Client: Which surface of the target, a DUF433 domain-containing protein from the Terrabacteria group, does my nanobody cover?

Target: MEIPCSLQGVLTSSPEVLGGTICFAGTRVPVETFLDYIETGHSLERFLDGFPSVSETQAKKVLEWQSENSRLVLGLAS

Starting nanobody: QVQLVESGGGLVQPGGSLRLSCAASGFTGTIALANWYRQVPGQGLEWVTSINLFGRTRYADSVKGRFTVSRDNPKSTVSLQMNSLKPEDTGVYYCMALPPKYDGEDHWGQGTQVTVSS

The predicted pose of the binder on its target:
Amino acid sequence: MEIPCSLQGVLTSSPEVLGGTICFAGTRVPVETFLDYIETGHSLERFLDGFPSVSETQAKKVLEWQSENSRLVLGLAS
Amino acid sequence: QVQLVESGGGLVQPGGSLRLSCAASGFTGTIALANWYRQVPGQGLEWVTSINLFGRTRYADSVKGRFTVSRDNPKSTVSLQMNSLKPEDTGVYYCMALPPKYDGEDHWGQGTQVTVSS
């Protein structure tokens, strides 16, 4: 999976970090771990408390992208 | 003091199996991401697999279908079941953990030797 243009600089993939796992930039926290947190009902605040190397801005940008993409696919974009 | 101790390495014939274990202690809370790496003779350190606190796994292409990572959160252990072993799997296997509060800090075990040879 390629990193969306809007998330360049928010997420990175590098062979030397967890074999190329897509992580928040500057960290070794996989974006999938964040998504797992949200999908299991944990708050953004709870995630950020547990993973202090990830900034609120980075996490919110992933959520914004997810929302924008979902709205676009569903024909709800303005 | 955070500690990781690997065990279960040994000598095995090609096609054989081994189960590695990583016992973690001194962590505050659940390990957020547990990893296995290996040092193959004459090569750099190679990422093998990861498992997060929800059980989601990832594997290097070279081990997919042969290795299975698992975790037991109450016992603070991570295991690596290695099947259909090949000579190129020979190396020192290291457990590495990222707890939630230490996600920028590497915690590594001492390593356990796996030798696959006739």

Consultant: It covers a patch of helices and adjoining loops, with both hydrophobic and charged side chains. All structures and binding effects here are computed predictions, not experimental findings. Numbering is sequential along each chain, not by an antibody scheme. Each round mutates the incumbent, the best design so far.

Client: Is Leu33Arg worth synthesizing for tighter binding?

Consultant: No, it is predicted to bind far worse. In CDR1, Leu33 rests against target Leu18 and Pro30. Arginine yields no reliable binding pose, probably because a long, charged chain suits this hydrophobic spot poorly.

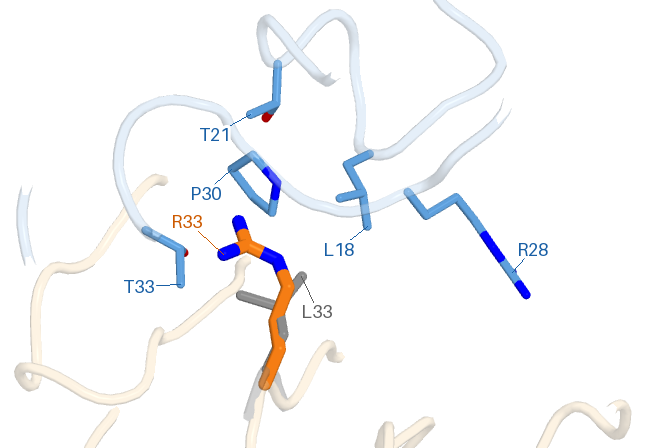
Leu33Arg laid onto the earlier pose near target Leu18 and Pro30, with the old side chain gray, the new orange and target residues blue. In every panel, a dashed line is a polar contact in that particular model; the text follows the consensus of the predictions, so the two can differ.

Client: Does Pro99Phe compromise recognition of the target?

Consultant: No, predicted recognition improves, making this the incumbent. Neither residue at this CDR3 position touches the target consistently. However, binder Lys101 gains a backbone-to-backbone hydrogen bond with target Gly50, and binder Asp103 settles against target Ser53. Replacing proline may let the loop seat better.

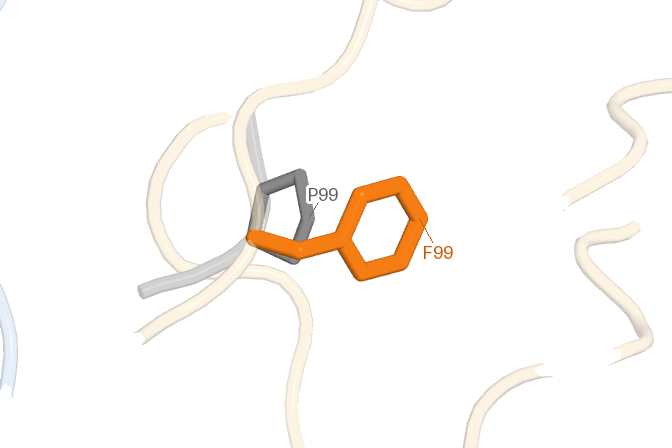
Pro99Phe, with no target residue close enough to draw.

Client: How should Lys101Gly rank against the incumbent?

Consultant: Below it in predicted binding. Glycine keeps the backbone bond to target Gly50 but loses the salt bridge to target Asp49, suggesting that the positive charge contributes.

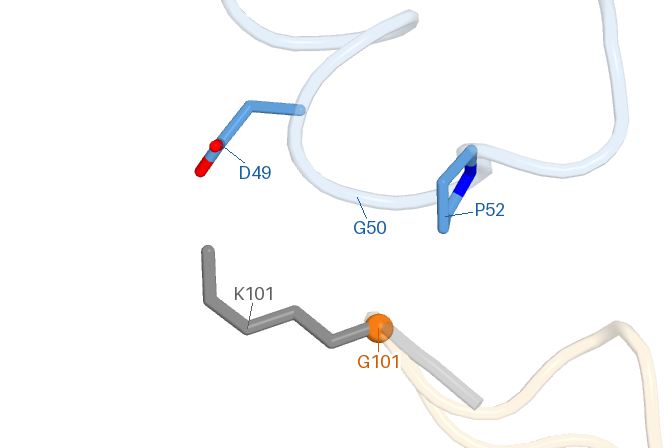
Lys101Gly beside target Asp49, Gly50 and Pro52.

Client: Would Asn35Leu lose grip on the target?

Consultant: Yes, its predicted grip loosens greatly. Asn35 in CDR1 only grazes target Leu18, yet the leucine variant cannot be placed with confidence. That faint contact doesn't explain the loss.

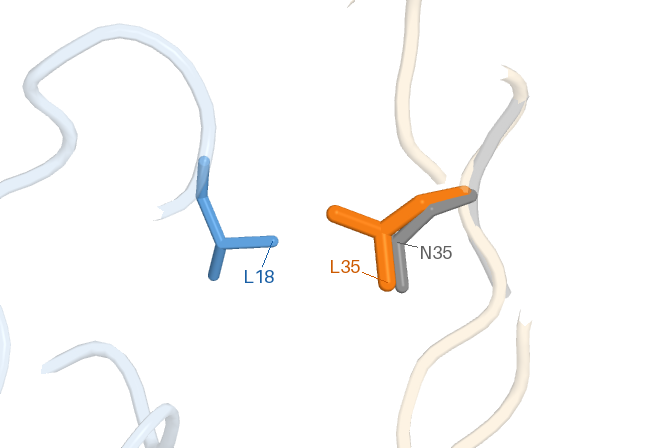
Asn35Leu laid onto the earlier pose, near target Leu18.

Client: Does Leu33Ile make the binder less effective?

Consultant: Yes, it is predicted to bind less effectively. Isoleucine keeps contact with target Pro30 but loses target Leu18, although binder Tyr37 gains a hydrogen bond to that leucine's backbone. Shape appears to matter as well as hydrophobicity, since isoleucine branches closer to the main chain.

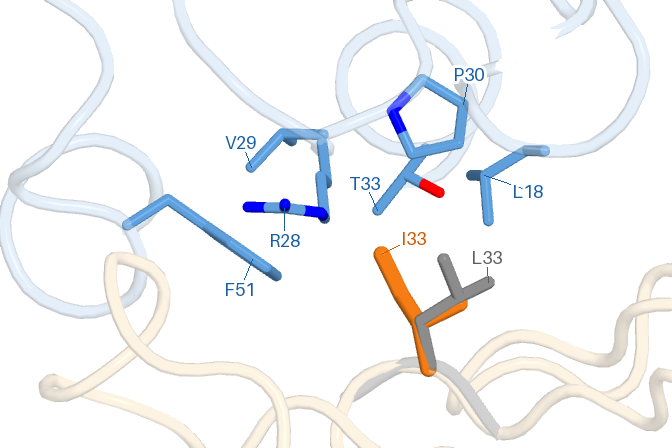
Leu33Ile among target Leu18, Pro30 and Phe51.

Client: Does Leu33Pro sacrifice binding strength?

Consultant: Yes, much of the predicted strength goes. Leucine's packing against target Leu18 and Pro30 gives way to an uncertain pose. Proline is shorter and constrains the backbone, so it probably cannot reproduce leucine's fit either.

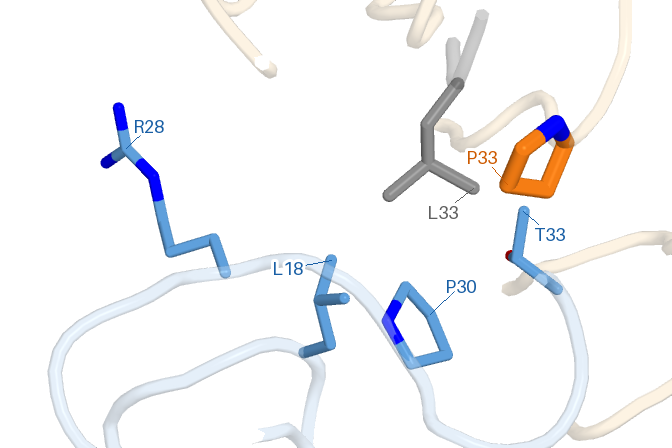
Leu33Pro near target Leu18, Arg28 and Pro30.

Client: Is Asp103Phe worth making if I want tighter binding?

Consultant: No, expect far worse binding. Asp103 in CDR3 nestles against target Val29, Phe51 and Ser53, hydrogen bonding to the serine's side chain and backbone. No dependable pose emerges with phenylalanine, whose ring cannot make those bonds and may be too bulky.

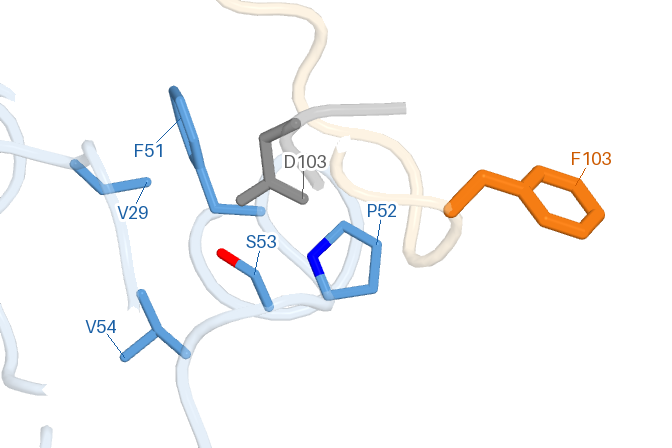
Asp103Phe laid onto the earlier pose, among target Val29, Phe51 and Ser53.

Client: Does Asp106Tyr compromise recognition?

Consultant: Yes, severely, in the prediction. Asp106 in CDR3 forms a salt bridge with target Arg28. Tyrosine still touches that arginine but trades the bridge for a hydrogen bond to its backbone. Meanwhile, binder Leu98 loses contact with the same arginine, and binder Asn52 loses its hydrogen bond to target Thr33. The large ring may unsettle the wider interface.

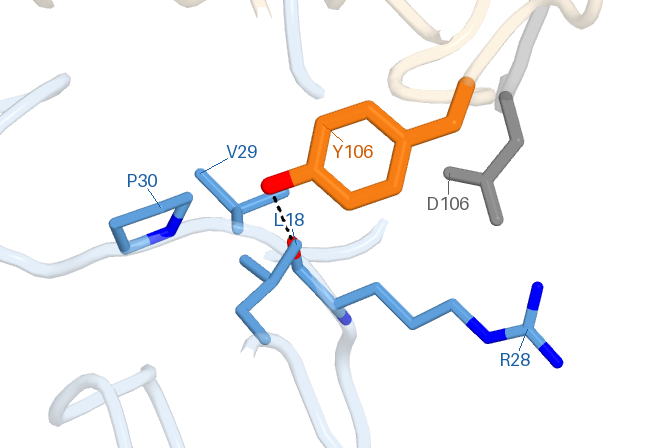
Asp106Tyr near target Arg28, with the old binder laid onto the new pose.

Client: Where does Arg56Leu rank against the incumbent?

Consultant: Far below it in modelled binding. Arg56 in CDR2 lies against target Glu32 and Asp36, forming salt bridges with both. Leucine leaves the pose unresolved, plausibly because it cannot pair with this acidic stretch of helix.

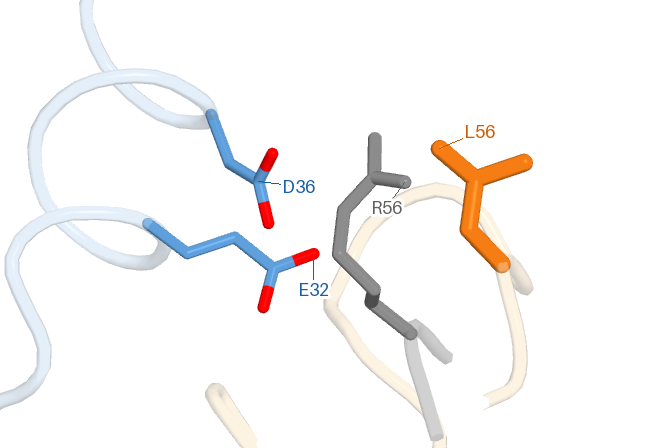
Arg56Leu beside target Glu32 and Asp36.

Client: Would Pro100Glu loosen the binder's grip?

Consultant: No, its predicted grip tightens, and it joins Pro99Phe in the incumbent. This CDR3 proline only brushes target Gly50, whereas glutamate makes a hydrogen bond to target Tyr37 and a salt bridge to target Arg46. Its carboxylate seems to reach polar partners that proline cannot engage.

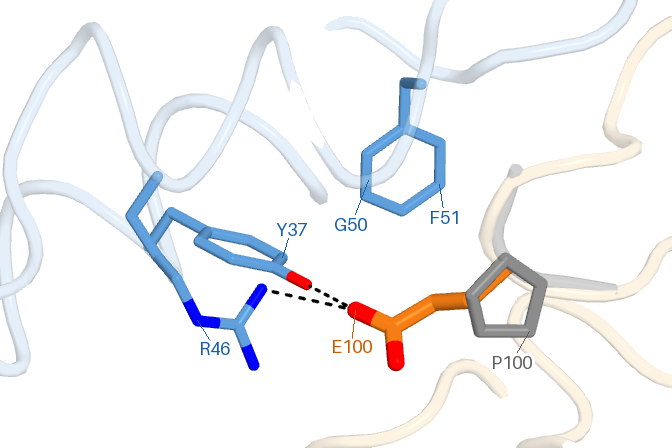
Pro100Glu near target Tyr37, Arg46 and Gly50.

Client: Does Asp103Leu render the binder less effective?

Consultant: Yes, far less effective at binding, by prediction. Aspartate's packing and its hydrogen bonds to target Ser53 vanish, leaving a glancing contact with target Pro52. Leucine is nearer aspartate's size than phenylalanine is, so lost polar bonding is the likelier common cause.

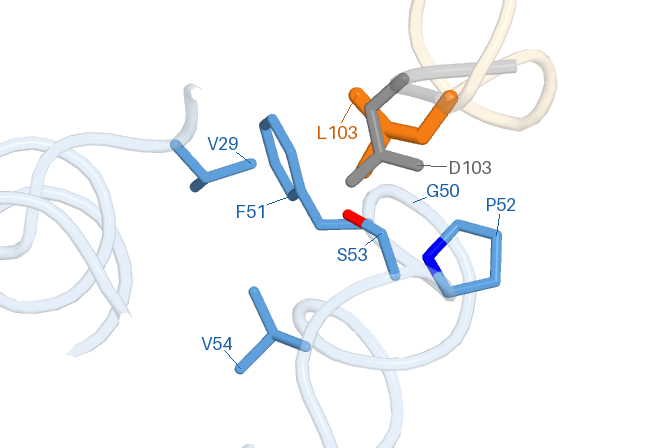
Asp103Leu among target Val29, Pro52 and Ser53.

Client: Does Leu53Asp sacrifice strength?

Consultant: No, computed strength is about the same, and the incumbent stays. Both residues at this CDR2 position lean on target Tyr37, and aspartate adds a hydrogen bond to it. The cost of drawing a charge out of water may offset that bond.

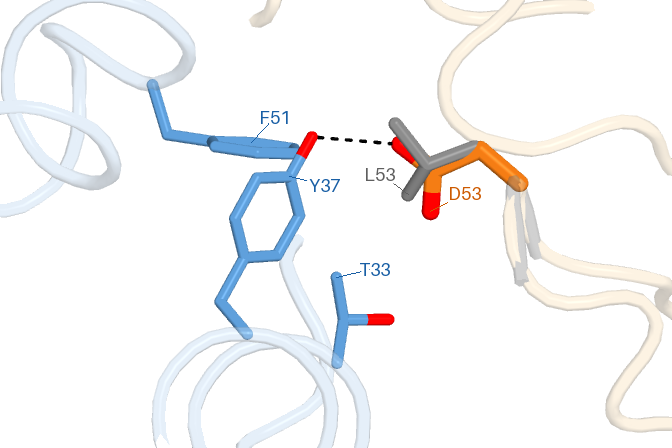
Leu53Asp near target Thr33, Tyr37 and Phe51.

Client: Is Asp106Asn worth synthesizing to tighten binding?

Consultant: Probably not; predicted binding looks unchanged, so aspartate stays. Asparagine keeps the contact with target Arg28 without the salt bridge. This suggests that tyrosine's trouble here comes from bulk more than from lost charge.

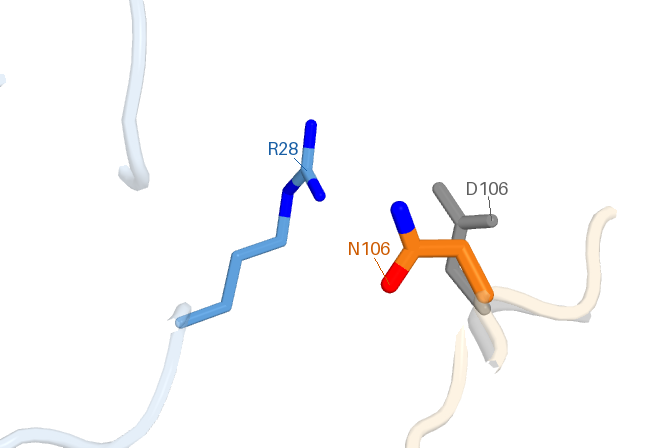
Asp106Asn beside target Arg28.

Client: Does Glu100Gly compromise recognition?

Consultant: Yes, predicted recognition suffers badly. Glycine cannot make glutamate's bonds to target Tyr37 and Arg46, and no trustworthy pose remains. The earlier proline lacks those bonds too yet supports a pose, so added loop flexibility may also hurt.

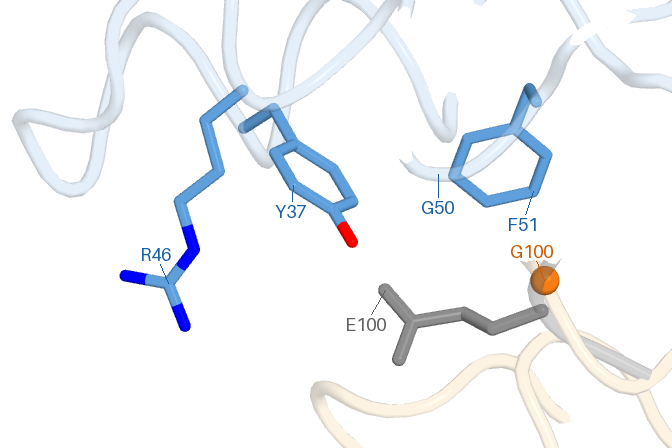
Glu100Gly near target Tyr37 and Arg46.

Client: How does Ser50Leu rank against the incumbent?

Consultant: About level in predicted binding, so it isn't carried forward. Ser50 in CDR2 scarcely reaches target Leu18, while leucine presses against target Leu18 and Thr21. However, binder Phe54 loses contact with target His42, and the changes may cancel.

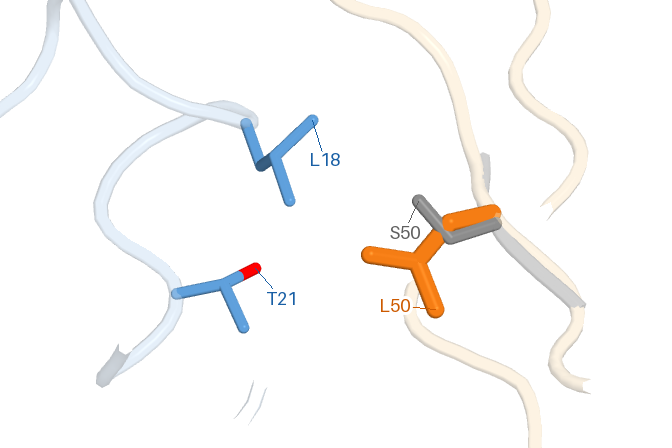
Ser50Leu beside target Leu18 and Thr21.

Client: Would Arg56Leu lose grip now that the incumbent carries Glu100?

Consultant: Yes, its modelled grip loosens greatly here too. Leucine touches target Asp36, but both salt bridges disappear and the binder shifts. Binder Arg58 picks up a salt bridge to target Glu32, and binder Tyr37 meets target Leu18. Yet binder Leu33 and Trp47 both lose that leucine, and Trp47 also leaves target Gly19. The new contacts apparently cannot compensate.

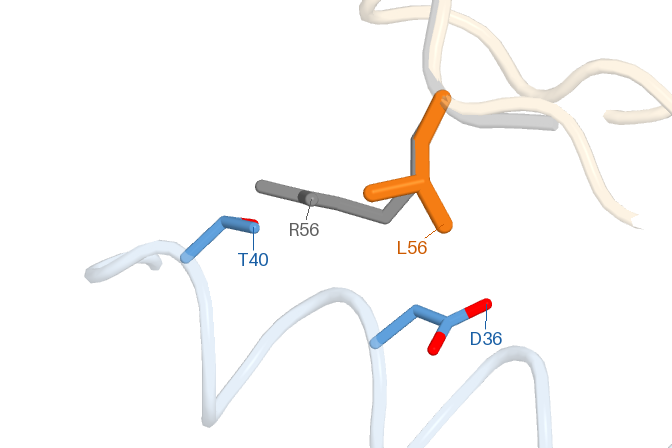
Arg56Leu near target Asp36 and Thr40, with the old binder laid onto the new pose.

Client: Which design is best overall?

Consultant: Pro99Phe+Pro100Glu. It is predicted to bind far better than the starting nanobody, with moderate confidence in the modelled interface.

Final sequence: QVQLVESGGGLVQPGGSLRLSCAASGFTGTIALANWYRQVPGQGLEWVTSINLFGRTRYADSVKGRFTVSRDNPKSTVSLQMNSLKPEDTGVYYCMALFEKYDGEDHWGQGTQVTVSS

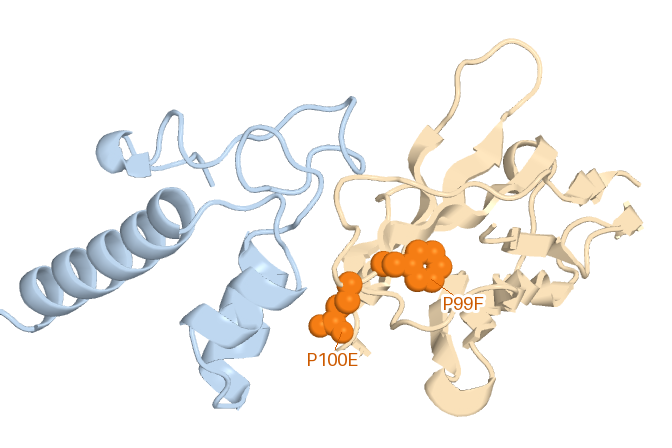
The whole final complex, target pale blue and binder pale orange, with the Pro99Phe+Pro100Glu side chains as orange spheres.

Client: What does this target want from a binder?

Consultant: The predictions favor leucine at binder position 33 against target Leu18 and Pro30, arginine at 56 for target Glu32 and Asp36, and aspartate at 103 to hydrogen bond with target Ser53. In CDR3 they also favor complementary charges, with Glu100 facing target Arg46 and Tyr37, and Lys101 facing target Asp49. Phenylalanine is preferred to proline at binder position 99, probably through loop shape. Binder Trp47, Asn52 and Phe54 also line the interface, but no round tests them.

There is some latitude in the binder: 50 accepts serine or leucine, 53 leucine or aspartate, and 106 aspartate or asparagine. The predictions argue against hydrophobic replacements at 56 or 103, a bulky ring at 106, leucine at 35, glycine at 100 or 101, and reshaping 33, even to isoleucine.